Reshaping a minibinder against ribose-5-phosphate isomerase A

The binder covered a patch of ribose-5-phosphate isomerase A made mostly of loops and short stretches of strand, with helices at its edge. This surface mixed nonpolar side chains with charged groups and exposed backbone, and the 65-residue minibinder met it with its second and third helices.

Target sequence: MNLKQLAGEYAATFVKDGMKIGLGTGSTVYWTIEKLGERVKEGLSFQAVPTSKETEVLAQQLNIPLISLNDIQSLDLTIDGADEIDSNLHLIKGGGGALLREKIVASSSKELLIIADESKLVTHLGTFPLPVEIIPFSWKQTESKIQSLGCQTTLRLKNNETFITDNNNMIIDCVFPHNITNPANLHNHLKMITGVVETGLFVNMTSKAIIGTKNGIQEL

Starting binder: SKVLSEEEKEEMLEALQKLADKNKDNPVLMKLTIQMQNAVEHVDDVAEVMEELEYHLDIFMQIAQ

Computed backbone of the complex, before any changes:
């Protein structure tokens, strides 16, 4: 049973005629986007803002109508994945490198629907590395300041080259030796570092989580 | 679209358990090993599992140096 597909396809049922929605990035949202493409062929009418160039391309291939976030006041709903979901529905996101646009789109939405398989549920955040998007200028200085918060860091690579986000930024992946028990506090400390653009901590942003489990859908 | 066989999963998890045992006193490396184990246990598509393993292994190797 593909639990990502189960969650992703179920989430597509939340999209109604006339909605303006955010479309997330990643392997779980892939199934939502594919299902929505089928529903567009069947006559469903909605408009979407993608969270990445990857999502934009997929949506275009499926004839999902795209709009600019600059042309609207807010989105009705964003559907997106997560790398970890804690007991308070705080998230780690950004394993795929799209965290900045994901957070901009989510923060412009009335509701954030998070979709995941059950393996993403944790009691405390921090087993998955925390992605932090940074400006490339003097990035080693920025990395050093991130390290001072008590984590080990790596510069994200892809095919042995520096990973570059859709925003022309870099990602530092952070691994803490302990649980992240106060994600709001950690997020605020990271955001205060000059050179940090955004963190993968999505604190107090989730409206509902749809979890694909071996026993079916669980709503949180 | 290929799926890991149960035998392939067992072999990969056995190797990852040996890695975990070697690094049980390093909580950072243990977290990365746990993420690799989760990928093998919970992801069905072979290409997706390999991508997740490569992501965490790359971080693991850079930290372990």
């Amino acid at each position: 049973m593909n639990l990502k597909q189960l969650a992703g396809e179920y989430a597509a049922t939340f999209v109604k005629d006339g909605m303006k929605i955010g479309l997330g990035t990643g392997s779980t949202v892939y199934w939502t986007i594919e299902k929505l493409g089928e529903r567009v062929k069947e006559g469903l009418s909605f408009q979407a803002v993608p969270t990445s160039k990857e999502t934009e391309v997929l949506a275009q291939q499926l004839n999902i109508p795209l709009i600019s976030l600059n042309d609207i006041q807010s989105l009705d709903l964003t559907i997106d994945g997560a790398d970890e979901i804690d007991s308070n529905l705080h998230l780690i996101k950004g394993g795929g490198g799209a965290l900045l646009r994901e957070k901009i789109v989510a923060s412009s939405s009335k509701e954030l629907l998070i979709i995941a398989d059950e393996s993403k549920l944790v009691t405390h955040l921090g087993t998955f590395p925390l992605p932090v998007e940074i400006i490339p200028f003097s990035w080693k200085q920025t990395e050093s300041k991130i390290q001072s918060l008590g984590c080990q860091t790596t510069l994200r690579l892809k095919n042995n080259e520096t990973f570059i986000t859709d925003n022309n930024n870099m990602i530092i992946d952070c691994v803490f030796p302990h649980n992240i028990t106060n994600p709001a506090n950690l997020h605020n400390h990271l955001k205060m570092i000059t050179g940090v653009v955004e963190t993968g901590l999505f604190v107090n942003m989730t409206s509902k989580a749809i979890i694909g489990t071996k026993n079916g859908i669980q709503e949180l | 679209s290929k799926v890991l066989s149960e035998e392939e999963k067992e072999e990969m998890l056995e190797a990852l358990q040996k890695l975990a045992d070697k690094n049980k006193d390093n909580p950072v490396l243990m977290k990365l090993t746990i993420q690799m184990q989760n990928a093998v246990e919970h992801v069905d598509d072979v290409a997706e599992v390999m991508e997740e393993l490569e992501y965490h292994l790359d971080i693991f190797m850079q930290i372990a140096q």

All structures and binding outcomes here were computed, and none was measured. Every mutation was in the binder, and each mutant was built from the best design so far and compared with it.

Mutant 1. Pro27, in the second helix, rested against the target's Pro177. With Pro27 to Lys, predicted binding weakened, and the mutation was dropped. Lysine still reached Pro177, so the loss may have come from replacing a compact, rigid ring with a flexible, charged chain.

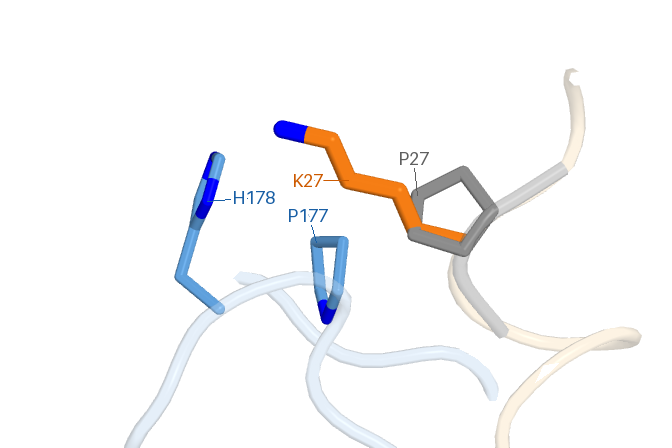
Pro27 to Lys beside the target's Pro177 and His178, with the old side chain gray, the new one orange and target residues blue, as in all the close-ups. In every panel, a dashed line is a polar contact in that particular model; the text counts only contacts that most of the models share.

Mutant 2. Leu32 to Pro changed a second-helix residue that only grazed the target's Pro129 and Val175. Computed affinity improved, making this the best design so far. The proline made no lasting contact itself, but the third helix gained some: Tyr55 met the target's Pro129, Ile63 met its Val175, and Gln62 hydrogen-bonded to its Leu155 backbone. Proline usually disturbs helices, and here it may have let the binder settle differently.

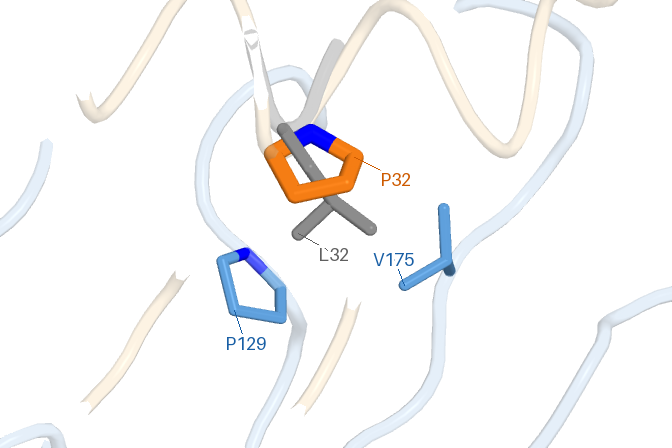
Leu32 to Pro, with the target's Pro129 and Val175.

Mutant 3. This combined Val3 to Leu, in a loop off the interface, Gln35 to Met, against the target's Thr127 and Phe128, and Glu52 to Lys, at a salt bridge with the target's Lys4. The set was predicted to enhance affinity, and all three were carried forward. Leu3 stayed off the target, Met35 kept glutamine's partners, and Lys52 put a positive charge near Lys4. Methionine may suit the phenylalanine ring, but no mutation could be credited individually.

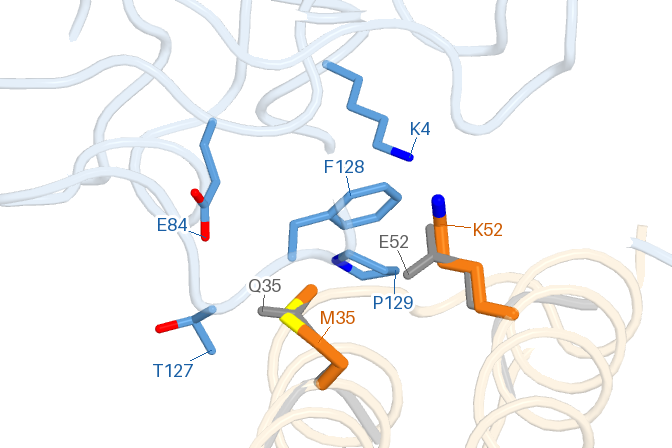
Gln35 to Met and Glu52 to Lys, with the target's Lys4, Glu84, Thr127, Phe128 and Pro129.

Mutant 4. Ile59 to Ala shortened a third-helix side chain lying against the target's Pro129 and Asp173. The result was a far looser binder in the prediction, and was discarded. It could no longer be placed reliably on the target, suggesting that isoleucine filled space that a methyl group could not.

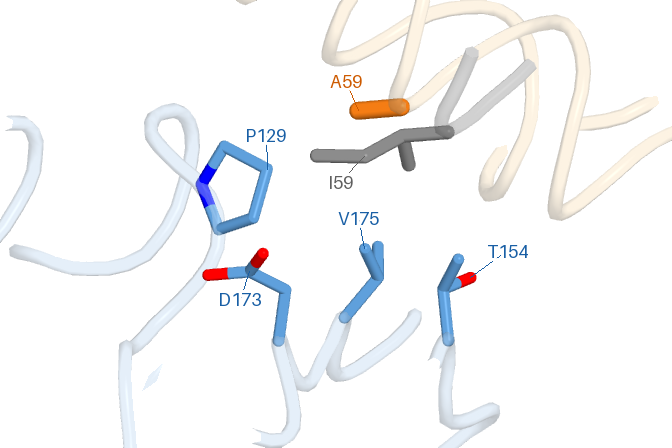
Ile59 to Ala, with the target's Pro129, Thr154, Asp173 and Val175.

Mutant 5. Glu48 to Tyr, Tyr55 to Leu and Gln62 to Arg all lay in the third helix. On the target, Glu48 had paired with Lys4 and Ser27, while Gln62 had met Thr154 and Leu155. The binder's Tyr55 had lain against the target's Phe128 and Pro129 and hydrogen-bonded to its Arg156 and Asp173. Swapping in all three made the expected binding much weaker, and none was kept. No dependable bound structure emerged. Leucine cannot make tyrosine's hydrogen bonds, though any of the mutations could have contributed.

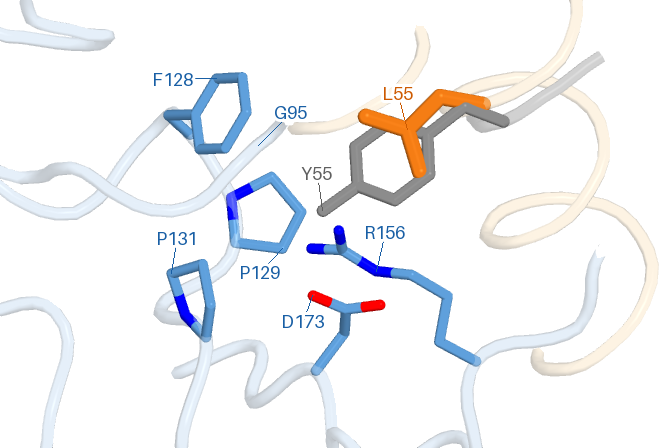
Tyr55 to Leu, with target residues including Phe128, Pro129, Arg156 and Asp173.

Mutant 6. His42 to Asn altered the second helix where it touched the target's Ser119. For binding, the mutant was predicted to be about on par with the best design so far, which stayed in place. Asparagine kept the contact, so the histidine ring seemed dispensable.

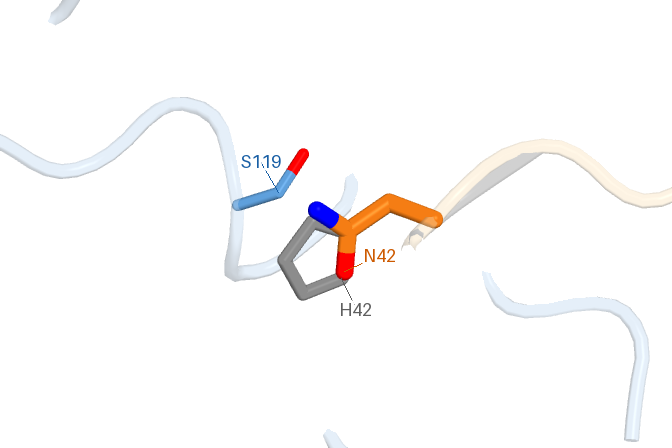
His42 to Asn beside the target's Ser119.

Mutant 7. Glu48 formed a salt bridge with the target's Lys4 and a hydrogen bond with its Ser27. With Glu48 to Ser, modelled binding weakened, so glutamate stayed. Serine, short and uncharged, held neither partner, which probably explained the decline. The binder's Tyr55 also lost packing against the target's Pro129 and Asp173, although Lys31 gained some against the target's Phe176.

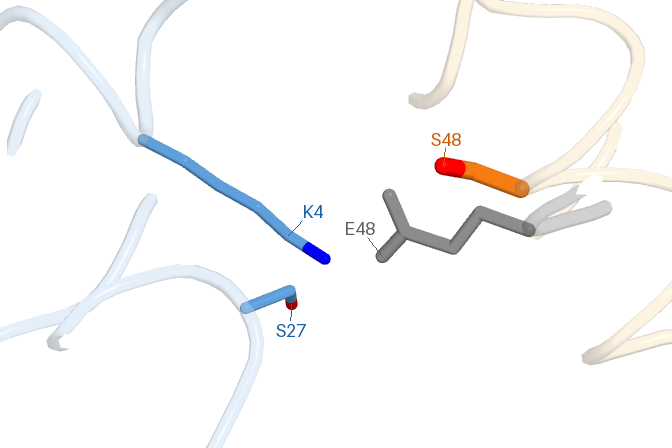
Glu48 to Ser, with the target's Lys4 and Ser27.

Mutant 8. Ile34 to Asp, His42 to Tyr and Glu48 to Asp changed the residues facing the target's Thr127, Ser119 and Lys4, respectively. Predicted affinity fell sharply, and the set was rejected. Asp34 scarcely reached Thr127, Tyr42 still met Ser119, and Asp48 kept the salt bridge but lost the target's Ser27. The binder's Lys31 also lost hydrogen bonds to the target's backbone at Gly126 and Phe176. A charge in place of nonpolar Ile34 may have unsettled this region, but it was not tested alone.

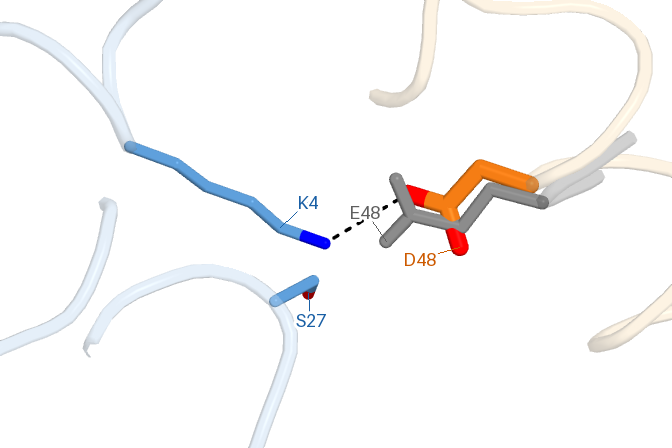
Glu48 to Asp, with the target's Lys4 and Ser27.

Mutant 9. Val28 to Lys, Lys31 to Glu and Lys52 to Tyr came together. Val28 had nestled among the target's Gln152, Val175 and Pro177, and Lys52 had sat near its Lys4. Lys31 had hydrogen-bonded to the target's backbone at Gly126, Phe176 and His178. The combination was computed to reduce affinity greatly and was abandoned. Its placement was uncertain. Lysine can donate hydrogen bonds to backbone carbonyls and glutamate cannot, one plausible cause alongside the new charge at position 28.

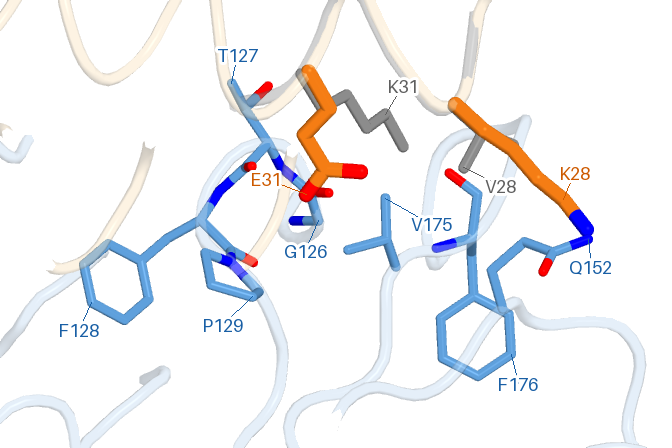
Lys31 to Glu and Val28 to Lys, laid onto the earlier design's pose, with target residues including Gly126, Gln152, Val175 and Phe176.

Mutant 10. This one carried Met35 to Pro, against the target's Thr127 and Phe128, His42 to Asp, at its Ser119, and Asp58 to Asn, just brushing its Leu155 and Leu157. It was modelled as a much looser binder and set aside. Pro35 only skimmed methionine's partners, and Lys31 lost packing against the target's Gly126 and Thr127. Asp42 hydrogen-bonded to Ser119 but sat near the target's like-charged Asp117, while Asn58 remained marginal. Lost packing and repulsion may both have counted.

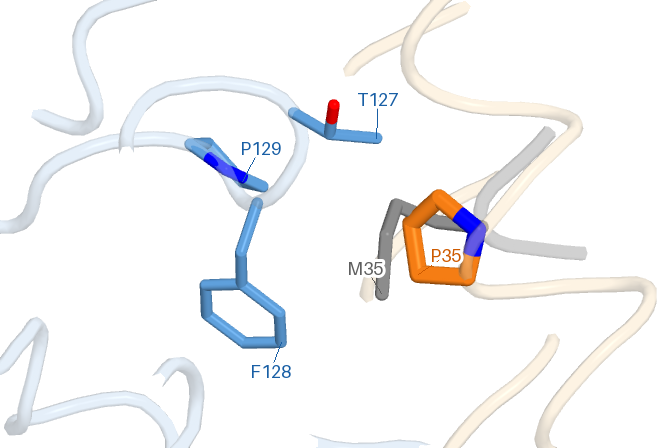
Met35 to Pro, with the target's Thr127, Phe128 and Pro129.

Mutant 11. Pro27 to Trp revisited the contact with the target's Pro177. Swapping in tryptophan gave a far weaker predicted binder, so proline remained. No trustworthy binding arrangement was found. Together with the lysine result, this suggested that the position favored proline's small size or its constrained backbone.

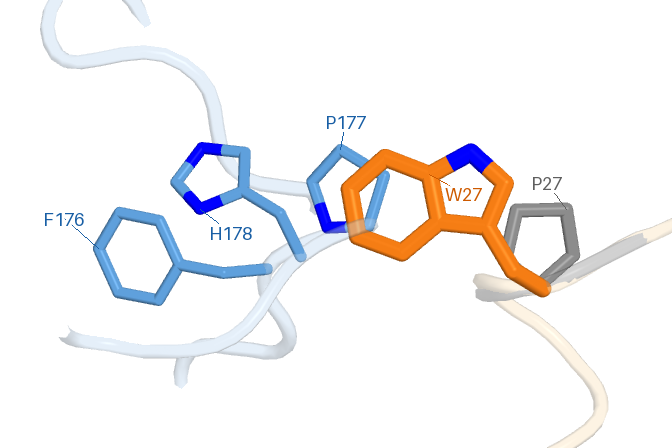
Pro27 to Trp, laid onto the earlier design's pose, with the target's Phe176, Pro177 and His178.

Mutant 12. Val28 to Ala, Met35 to Gln and Gln62 to Arg changed residues touching the target's Val175, Phe128 and Thr154, respectively. Their expected binding was far inferior to that of the best design so far, and they were dropped. The complex could not be modelled with confidence. Earlier designs had docked with Gln35, so suspicion fell more on the shrunken side chain at 28 or the arginine at 62.

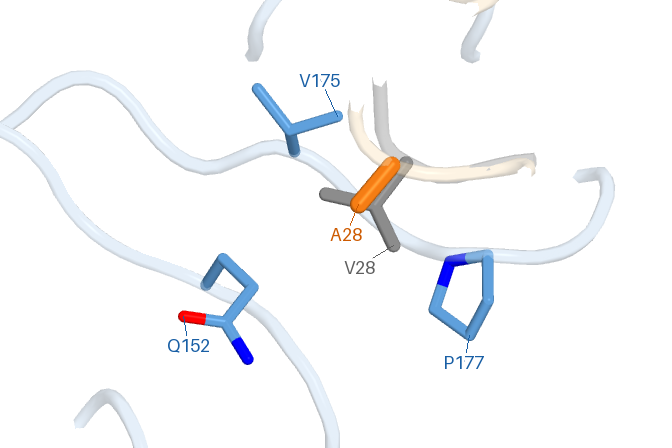
Val28 to Ala, laid onto the earlier design's pose, with the target's Gln152, Val175 and Pro177.

Mutant 13. Pro27 met the target's Pro177, Lys31 bonded to its loop backbone, and Ile34 leaned on its Thr127. With Pro27 to Ala, Lys31 to Val and Ile34 to Val, predicted binding weakened greatly, and none was retained. The mutant found no clear seat on the target. All three side chains were smaller and valine lacked lysine's amine, so lost packing and lost hydrogen bonds were both candidates.

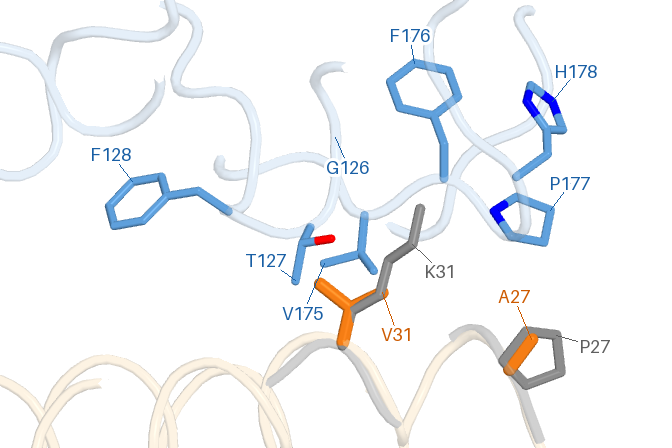
Lys31 to Val and Pro27 to Ala, laid onto the earlier design's pose, with target residues including Gly126, Thr127, Phe176, Pro177 and His178.

Mutant 14. Val28 to Ile added a carbon to the side chain touching the target's Gln152, Val175 and Pro177. Computed affinity hardly departed from that of the best design so far, and valine was kept. Isoleucine held those contacts and also reached the target's Phe176. The site apparently had room for it but offered little reward.

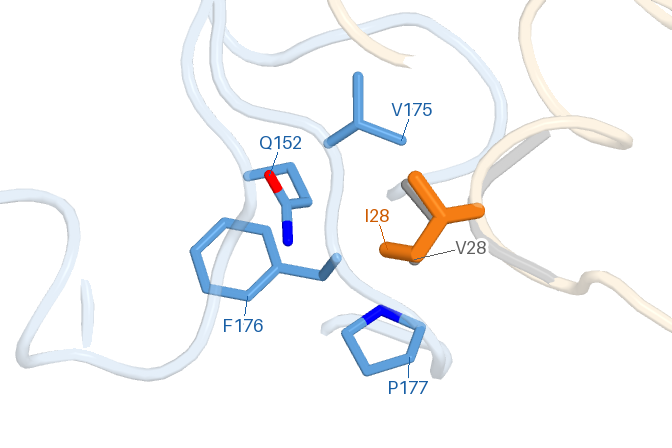
Val28 to Ile, with the target's Gln152, Val175, Phe176 and Pro177.

Mutant 15. Lys31 to Ala and Tyr55 to Ala trimmed the residues bonded to the target's loop backbone and to its Arg156 and Asp173. Ile63 to Val shortened one lying against the target's Gln152, Thr154 and Val175. The trio was predicted to be strongly affinity-reducing and went no further. Docking became unreliable, plausibly because both helices lost hydrogen bonds and bulk at once.

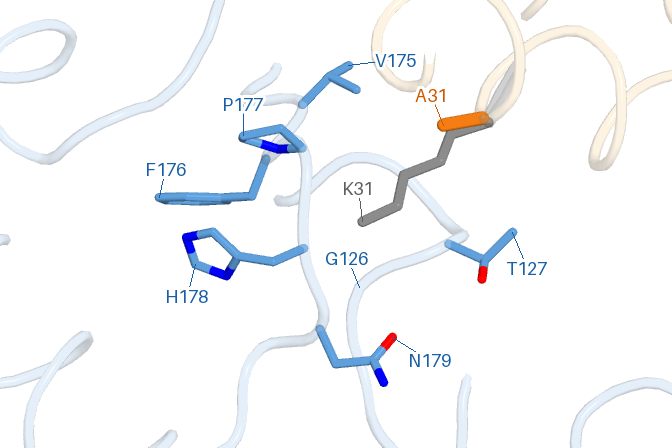
Lys31 to Ala, laid onto the earlier design's pose, with target residues including Gly126, Phe176 and His178.

Mutant 16. Lys31 to Ala, at the target's loop backbone, was combined with Ile34 to Leu, at its Thr127, and Glu48 to Tyr, at its Lys4 and Ser27. This binder was expected to hold the target far more loosely and was discarded. It had no convincing bound position. Although Tyr55 remained, the mutant lacked both Lys31's amine and Glu48's charge, which may have been too much to lose.

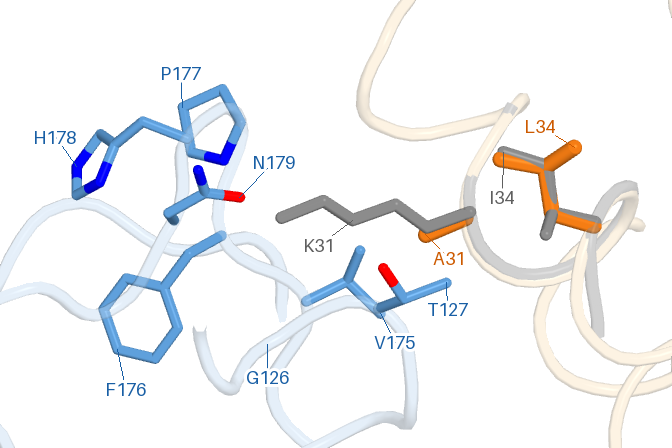
Lys31 to Ala and Ile34 to Leu, laid onto the earlier design's pose, with target residues including Gly126, Thr127, Phe176 and His178.

Mutant 17. Pro27 to Leu, Lys31 to Trp and Ile63 to Met changed residues at the target's Pro177, its loop backbone and its Thr154, respectively. Swapping them in left a much weaker binder by prediction, and they were rejected. How it would sit on the target was unresolved. Tryptophan probably could not mimic lysine's slender reach, though replacing Pro27 alone had already proved costly.

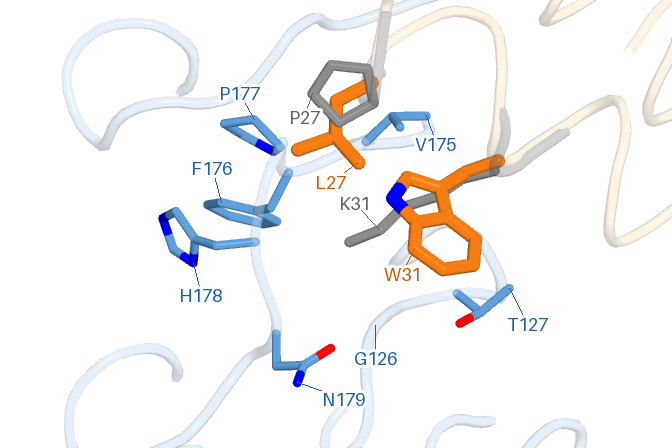
Lys31 to Trp and Pro27 to Leu, laid onto the earlier design's pose, with target residues including Gly126, Phe176, Pro177 and His178.

Mutant 18. Met35 to Gln and Lys52 to Glu restored starting residues, facing the target's Thr127 and Phe128 and its Lys4. His56 to Phe changed a residue against the target's Phe128 and Pro129. Predicted binding was inferior to that of the best design so far, and the set was not adopted. Gln35 and Phe56 kept the same partners and Glu52 regained the salt bridge, but Tyr55 slipped off the target's Pro129. The contacts did not clearly explain the decline.

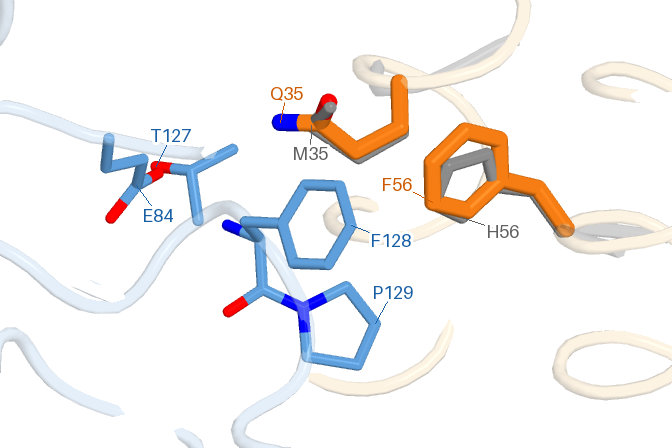
Met35 to Gln and His56 to Phe, with the target's Glu84, Thr127, Phe128 and Pro129.

The best design overall was mutant 3, carrying Val3 to Leu, Leu32 to Pro, Gln35 to Met and Glu52 to Lys. It was predicted to bind better than the starting design, with a confidently modelled interface.

Final binder: SKLLSEEEKEEMLEALQKLADKNKDNPVLMKPTIMMQNAVEHVDDVAEVMEKLEYHLDIFMQIAQ

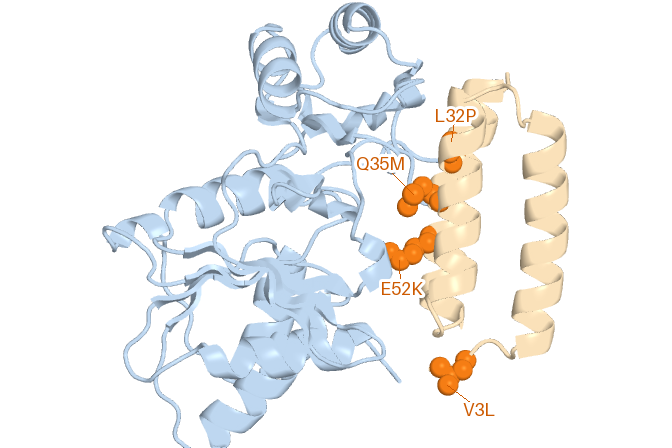
The final complex, with the target pale blue, the binder pale orange and the side chains that differ from the start as orange spheres.

For this target, the predictions favored a compact Pro27 against the target's Pro177, a substantial nonpolar Ile59 against its Pro129, and a long, acidic Glu48 reaching its Lys4 and Ser27. Single mutations supported each of these, as they did proline over leucine at binder position 32. Position 28 accepted valine or isoleucine, and position 42 histidine or asparagine.

The predictions also favored keeping Lys31 to donate hydrogen bonds to the target's backbone, and Tyr55 to offer a ring and a hydroxyl near the target's Phe128, Arg156 and Asp173. The binder's Ile34, Met35 and Ile63 supplied nonpolar packing, and Gln62 a bond to the target's backbone. These positions were changed only in combination, so their individual importance was less certain.

The changes to avoid, by these predictions, were large side chains at 27, shrinking 59, removing the acid at 48 and, more tentatively, replacing Lys31 or Tyr55. A salt bridge from position 52 to the target's Lys4 did not appear necessary.